# Minibinder mutations against endoribonuclease YbeY

The target is endoribonuclease YbeY from the Parcubacteria group.

Target sequence: MNKVSVTSLDKKCKKFEKKIKFAALKILKILKKTNVLVEIYLINNQKMRFLNKKFRGKNKTTTILSFEESRNFILPPSKYKKIGEIYLNEETRDKKQETRLLVHGLLHLFGYNHQEKNDRIRMEKAEQKLLLKIRSTKHEIRNNI

Starting binder: MKLLGFSGGYVTLRMILEAYDLLVALAKEAKKKKKSSEEIEEAAEEVEELVSRFMQRRRVYNF

Predicted structure:
């Protein structure tokens, strides 16, 4: 089984934590991942701008940042392997794009990128495939209720 | 300044953001009272040190 923790650091979007956790767990299952830990944080514009400037050199806010866990760092013993952290901007949340953003962020944690054309094509194909599978499993869940 | 306990030099972004929150809170108090504070300078240095240590080990991706 996988573990996803969702924390609203400014306590502004606490009511959305379960929805985001459930969506992320579903994506990990479709990716056929097991025994992984992902930490998701909901942060305000100020914190997002700070992270974006410090780590990407862009003094502006953004919607999502993903930080892959270092493979060379020794972590405490756990039955879950932490793969990284996702930071979502709670002030720019868009329900229509939230699943797409989570797919994008999780794929970054598994080593996908879009720095070069071939990398972007590979990542876009993976995103499209996942979004189609998510849509398909939604119909199965609704039919069983 | 020891804003958070941590072991073995492992620095998380949550630790950085908690230090950043402290820095922002101290800056707001100093502005309101018109006081320069050594605490603000120490907090800013801690944030930069944590960022530097974290950057050596991580990638950042954006949508």
């Amino acid at each position: 089984m996988n573990k996803v923790s969702v924390t609203s650091l400014d306590k502004k979007c606490k009511k959305f934590e379960k929805k985001i956790k459930f969506a992320a767990l579903k994506i990990l299952k479709i990716l056929k991942k097991t025994n992984v830990l992902v930490e998701i944080y909901l942060i305000n514009n100020q914190k997002m701008r700070f992270l974006n400037k410090k780590f990407r050199g862009k003094n502006k806010t953004t919607t999502i940042l993903s930080f892959e866990e270092s493979r060379n760092f020794i972590l405490p013993p756990s039955k879950y392997k932490k793969i990284g952290e996702i930071y979502l901007n709670e002030e720019t949340r868009d329900k229509k794009q939230e699943t797409r953003l989570l797919v994008h962020g999780l794929l970054h944690l598994f080593g996908y990128n879009h720095q070069e054309k071939n990398d972007r094509i590979r990542m876009e194909k993976a995103e499209q495939k996942l979004l189609l599978k998510i849509r398909s499993t939604k119909h199965e869940i609704r039919n069983n209720i | 300044m020891k804003l958070l306990g941590f072991s073995g030099g492992y620095v998380t972004l949550r630790m950085i953001l908690e230090a950043y929150d402290l820095l922002v809170a101290l800056a707001k108090e100093a502005k309101k009272k018109k006081k320069s504070s050594e605490e603000i300078e120490e907090a800013a240095e801690e944030v930069e040190e944590l960022v530097s240590r974290f950057m050596q080990r991580r990638r950042v991706y954006n949508f």

All structures and binding effects below are model predictions, and experiments could show something different.

## Y10S/E48D/Y61N/F63N

Binder Tyr10 touches target Glu69, Phe73 and Leu75, and Glu48 pairs with target Lys54. Binder Tyr61 and Phe63 lie against target His108 and His104, respectively. The mutant is predicted to be neutral, so the starting design remains the incumbent. Ser10 loses contact, but Asp48 keeps the salt bridge, Asn61 keeps a backbone bond to target Ser66, and Asn63 hydrogen-bonds to target Thr63, perhaps offsetting the lost rings.

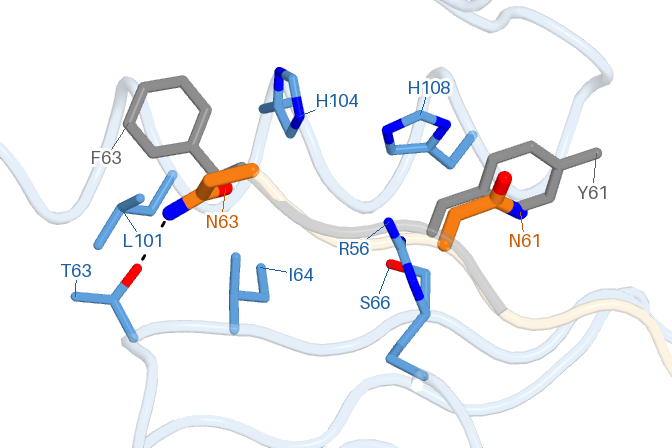
F63N and Y61N, with old side chains gray, new ones orange, and target residues including Thr63, Ser66 and His104 blue. Each close-up shows one of several predicted models, with close polar atoms joined by dashes; the text follows the consensus of the predictions, so the two can differ.

## R14E/N62E

Binder Arg14 rests on target Tyr41, while Asn62 touches target Arg56 and hydrogen-bonds to target Thr62. Predicted affinity decreases. The binder cannot be placed reliably, so contacts do not reveal which glutamate is responsible.

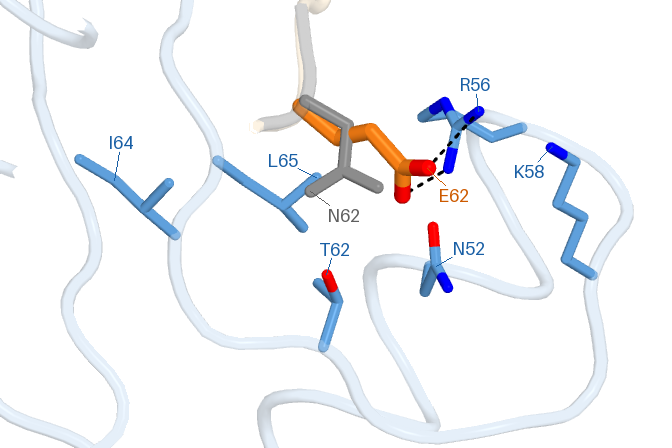
N62E near target Arg56, Thr62 and Leu65.

## V60P/N62S/F63N

Binder Val60 contacts target Phe55, Arg56 and Phe67, while Asn62 and Phe63 reach target His104. The calculation finds little difference, and the incumbent stays. All three positions largely disengage, and Tyr61 loses its backbone bond to target Ser66, suggesting that the tail contributes little here.

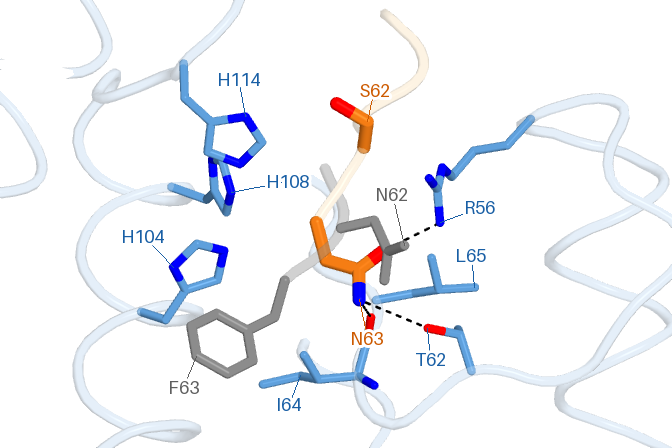
N62S and F63N near target Arg56, His108 and His114.

## L13Y/Y20F/R59L

Binder Leu13 sits among target Phe55, Phe67 and Tyr87, Tyr20 hydrogen-bonds to target Gln46, and Arg59 grazes target Glu68. This combination is predicted to be strongly deleterious. No dependable complex emerges. Tyr13 may crowd the aromatic patch, and Phe20 lacks the hydrogen-bonding hydroxyl.

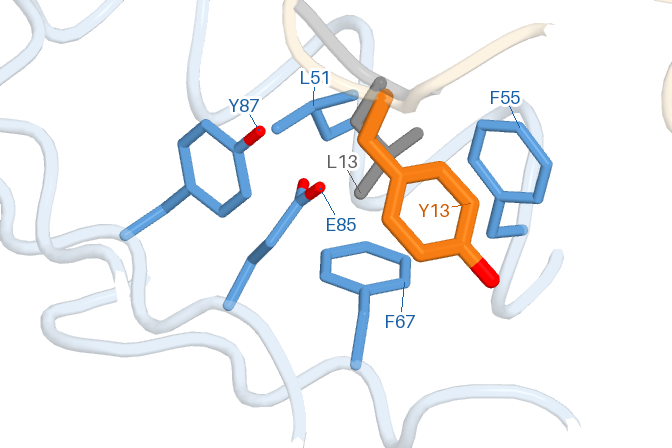
L13Y among target Phe55, Phe67 and Tyr87.

## I16A/V24P/E48A/N62E

Binder Ile16 touches target Phe50, Val24 brushes target Gln46, Glu48 pairs with target Lys54, and Asn62 contacts target Arg56. The calculation heavily disfavors this mutant and leaves its placement uncertain. Proline probably disturbs the first helix, while the alanines remove hydrophobic surface and a complementary charge.

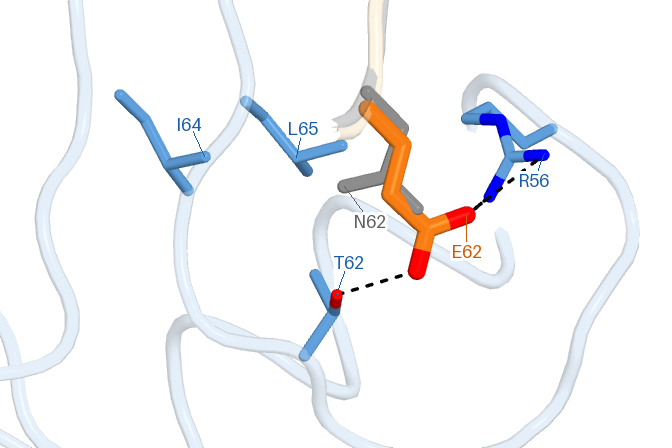
N62E beside target Arg56, Thr62, Ile64 and Leu65.

## L13F/L17E/Y20N

Along the binder's first helix, Leu13 meets target Phe55 and Phe67, Leu17 covers target Phe50 and Leu51, and Tyr20 meets target Gln46. Predicted affinity decreases sharply, with no clear binding mode. Placing Glu17 against hydrophobic side chains is a plausible cause, though the other mutations may contribute.

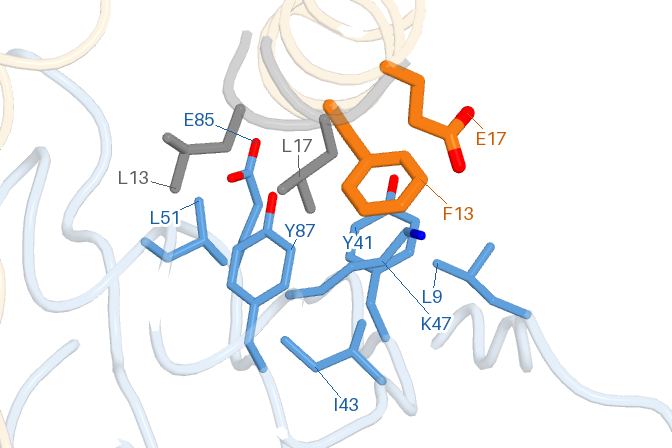
L13F and L17E near target Lys47, Leu51 and Tyr87.

## F54W/R59Y

Binder Phe54 lies against target Phe55 and Phe67, while Arg59 skims the target strand around Glu68. The pair is predicted to be neutral and is not kept. Trp54 retains both aromatic partners, suggesting room for a larger ring, and Tyr59 makes no lasting contact. Elsewhere, Val24 settles against target Gln46 as Tyr20 loses its hydrogen bond there.

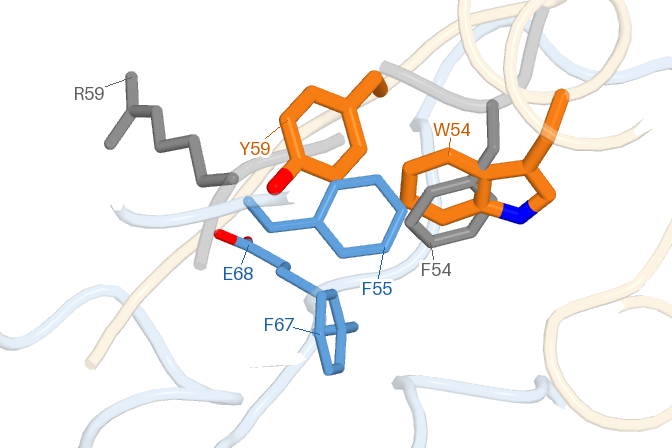
F54W and R59Y with target Phe55, Phe67 and Glu68.

## Y61N/F63Q

Binder Tyr61 pairs its backbone with target Ser66, and Phe63 contacts target Ile64, Arg100, Leu101 and His104. Predicted binding is essentially unchanged, leaving the incumbent in place. Asn61 now hydrogen-bonds to target Ser70 and Gln63 disengages, so the tail appears able to rearrange cheaply.

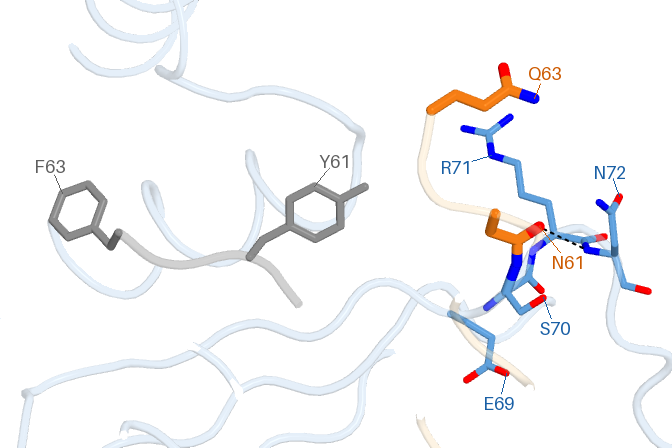
Y61N and F63Q near target Glu69 and Ser70, with the old binder overlaid on the new pose.

## I16E/L17A/N62H

Binder Ile16 and Leu17 share target Phe50, and Asn62 hydrogen-bonds to target Thr62. These mutations are predicted to impair binding severely. The complex is unresolved, but a charge at 16 and a shortened side chain at 17 would likely cover that ring poorly.

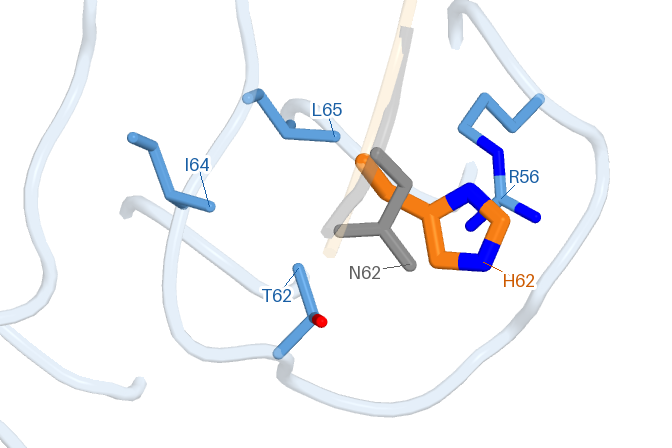
N62H near target Arg56, Thr62 and Ile64.

## L13W/V60F/N62T

Binder Leu13 and Val60 both touch target Phe55 and Phe67, while Asn62 rests on target Arg56 and Leu65. The mutant is disfavored by the calculation. It yields no trustworthy structure, so crowding by the two added rings is only a possibility.

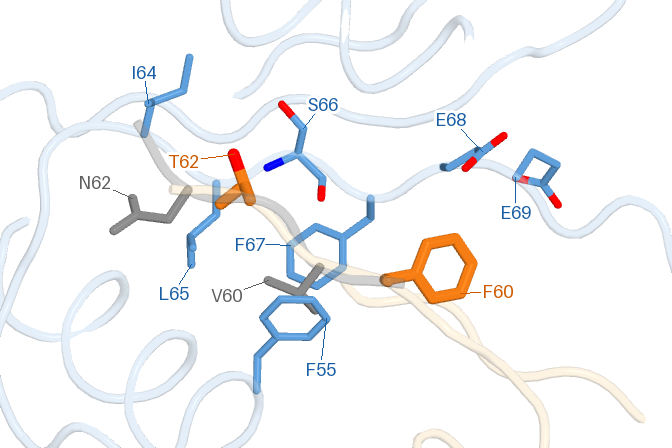
N62T and V60F near target Phe55, Leu65 and Phe67.

## F54Y/V60P

Binder Phe54 and Val60 both lean on target Phe55 and Phe67. The pair is predicted to be beneficial and becomes the incumbent. Tyr54 keeps only target Phe55, Pro60 has no stable partner, and Tyr61 loses its backbone bond to target Ser66. These losses do not explain the gain.

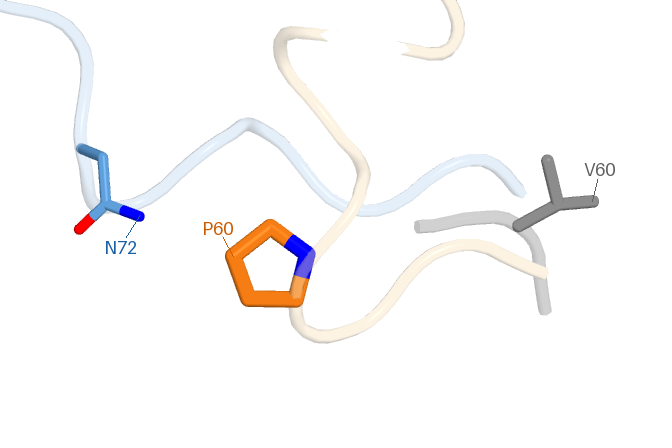
V60P near target Asn72, with the old binder overlaid on the new pose.

## V47I/Q56K/R57F/F63N

In the incumbent, Val47 touches target Phe50, Gln56 has no steady partner, Arg57 pairs with target Glu69, and Phe63 grazes target Phe67 and Gln115. Predicted affinity increases, and all four mutations carry forward. Phe57 trades the salt bridge for contact with target Phe73 while keeping a backbone bond to target Ser70. Ile47 stays on target Phe50, and Lys56 and Asn63 are unengaged. Added hydrophobic contact may account for the gain.

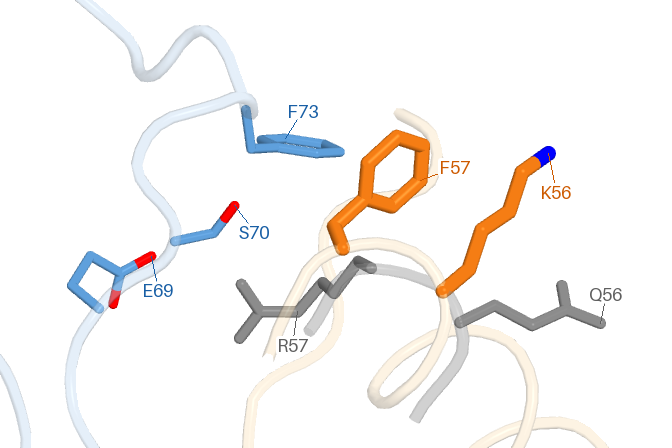
R57F and Q56K with target Glu69, Ser70 and Phe73.

## Y10S/L13M/P60V

Binder Tyr10 contacts target Glu69, Phe73 and Leu75, Leu13 meets target Phe55, Phe67 and Tyr87, and Pro60 is unengaged. The mutant is predicted to improve binding and replaces the incumbent. Ser10 lets go, Met13 additionally reaches target Leu51, and Val60 regains target Phe55, Arg56 and Phe67. Binder Tyr54 also picks up target Phe67 and a hydrogen bond to target Glu85. Flexible methionine and the restored valine may together fill the aromatic patch more completely.

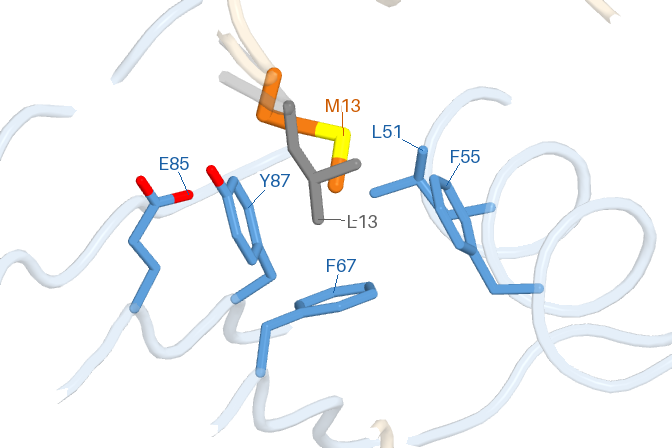
L13M among target Leu51, Phe55, Phe67 and Tyr87.

## I16M/N62K

Binder Ile16 touches target Phe50, while Asn62 contacts target Arg56 and makes backbone hydrogen bonds to target His104 and His108. The pair is predicted to be highly deleterious, and its docking is uncertain. Lys62 might be repelled by target Arg56, or Met16 might fit less well than branched isoleucine.

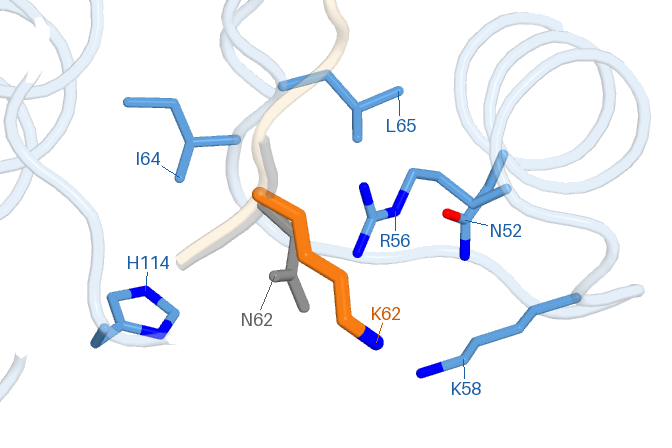
N62K near target Arg56, Lys58 and His114.

## D21K/R58E

Binder Asp21 and Arg58 form salt bridges with target Lys47 and Glu69, respectively. Predicted affinity decreases steeply. No reliable arrangement is found, but both reversals would bring like charges together, making repulsion a likely cause.

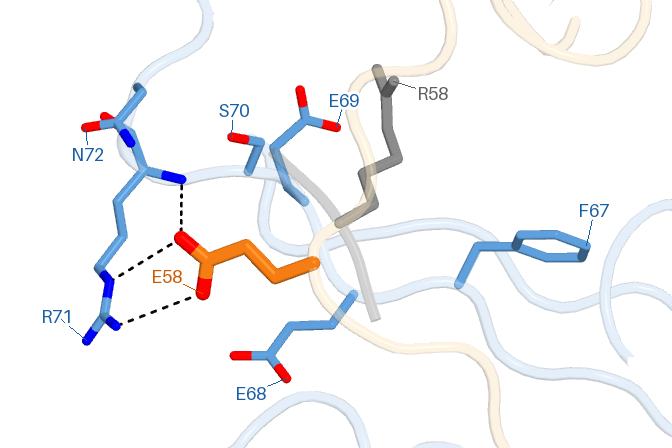
R58E near target Glu68, Glu69 and Ser70.

## V51L/Y54I/Y61I/N62H

Binder Val51 and Tyr54 touch target Phe55, Tyr61 hydrogen-bonds to target Ser66 and Glu68, and Asn62 contacts target Arg56. The calculation strongly disfavors the set. Leu51 contacts target Lys54 and Phe55, but Ile54 disengages, and Ile61 and His62 make only glancing contacts. Losing the ring at 54 together with the tail's hydrogen bonds probably loosens the interface.

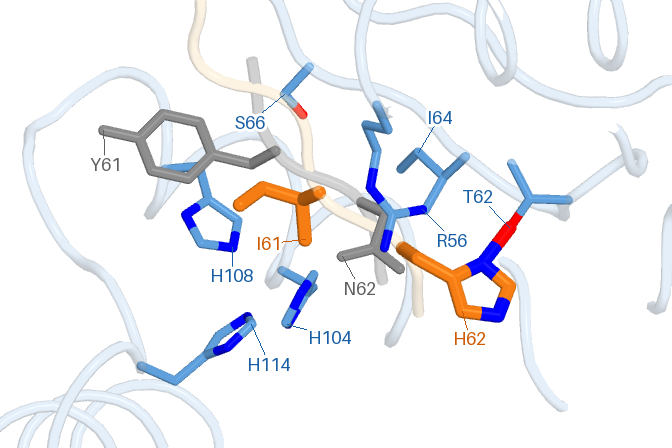
Y61I and N62H near target Arg56, Ile64 and Ser66.

## V24A/R59A

Binder Val24 lightly touches target Gln46, and Arg59 pairs its backbone with target Glu68. The two alanines are predicted to impair binding greatly. Ala59 keeps the backbone bond, but Ala24 disengages, Tyr20 leaves target Gln46, and Leu17 leaves target Phe50. The first helix may shift, although the mutated residues' own contacts do not explain so large an effect.

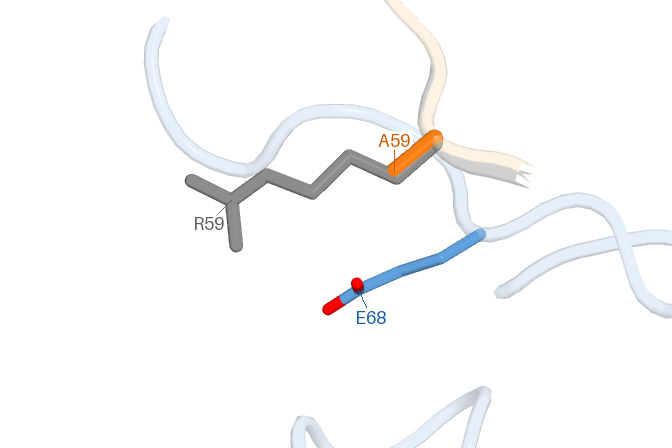
R59A beside target Glu68.

## The final design and what the predictions favor

The best design is the Y10S/L13M/P60V mutant, whose predicted binding is far better than the starting design's. Its net mutations are Y10S/L13M/V47I/F54Y/Q56K/R57F/F63N.

Final binder: MKLLGFSGGSVTMRMILEAYDLLVALAKEAKKKKKSSEEIEEAAEEIEELVSRYMKFRRVYNN

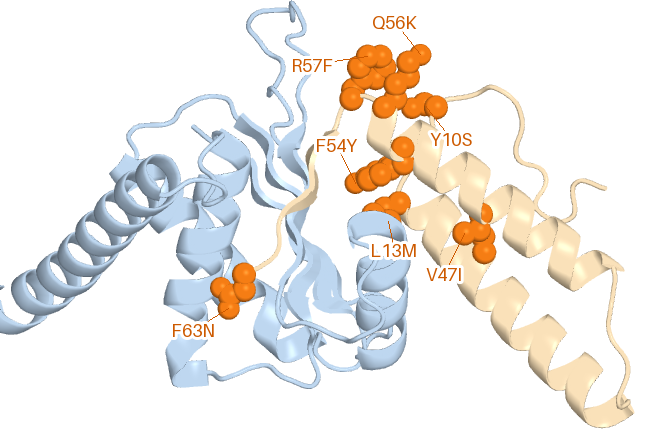
The final complex, with the target pale blue, the binder pale orange, and side chains that differ from the start as orange spheres.

The predictions favor hydrophobic cover for the target's aromatic surface. Binder Ile16, Leu17, Tyr20 and Ile47 surround target Phe50, while Met13, Val51, Tyr54, Met55 and Val60 cover the patch around target Phe55 and Phe67. Binder position 13 appears to suit a nonaromatic hydrophobic side chain, and position 54 an aromatic one.

Around this core, the favored design has acids at 21 and 48 facing target Lys47 and Lys54, and arginine at 58 facing target Glu69. Its backbone at 57, 59 and 61 pairs with target Ser70, Glu68 and Ser66. Binder positions 10 and 63 tolerate small polar residues.

The calculations argue against rings at binder position 13, charged or shortened side chains at 16 and 17, proline in the first helix, charge reversal at 21 and 58, and trimming Val24 and Arg59 together. Asn62 is the cautious choice, since only serine replaces it in a mutant without a predicted loss. Every mutant combines several mutations, so these preferences for individual positions remain inferences.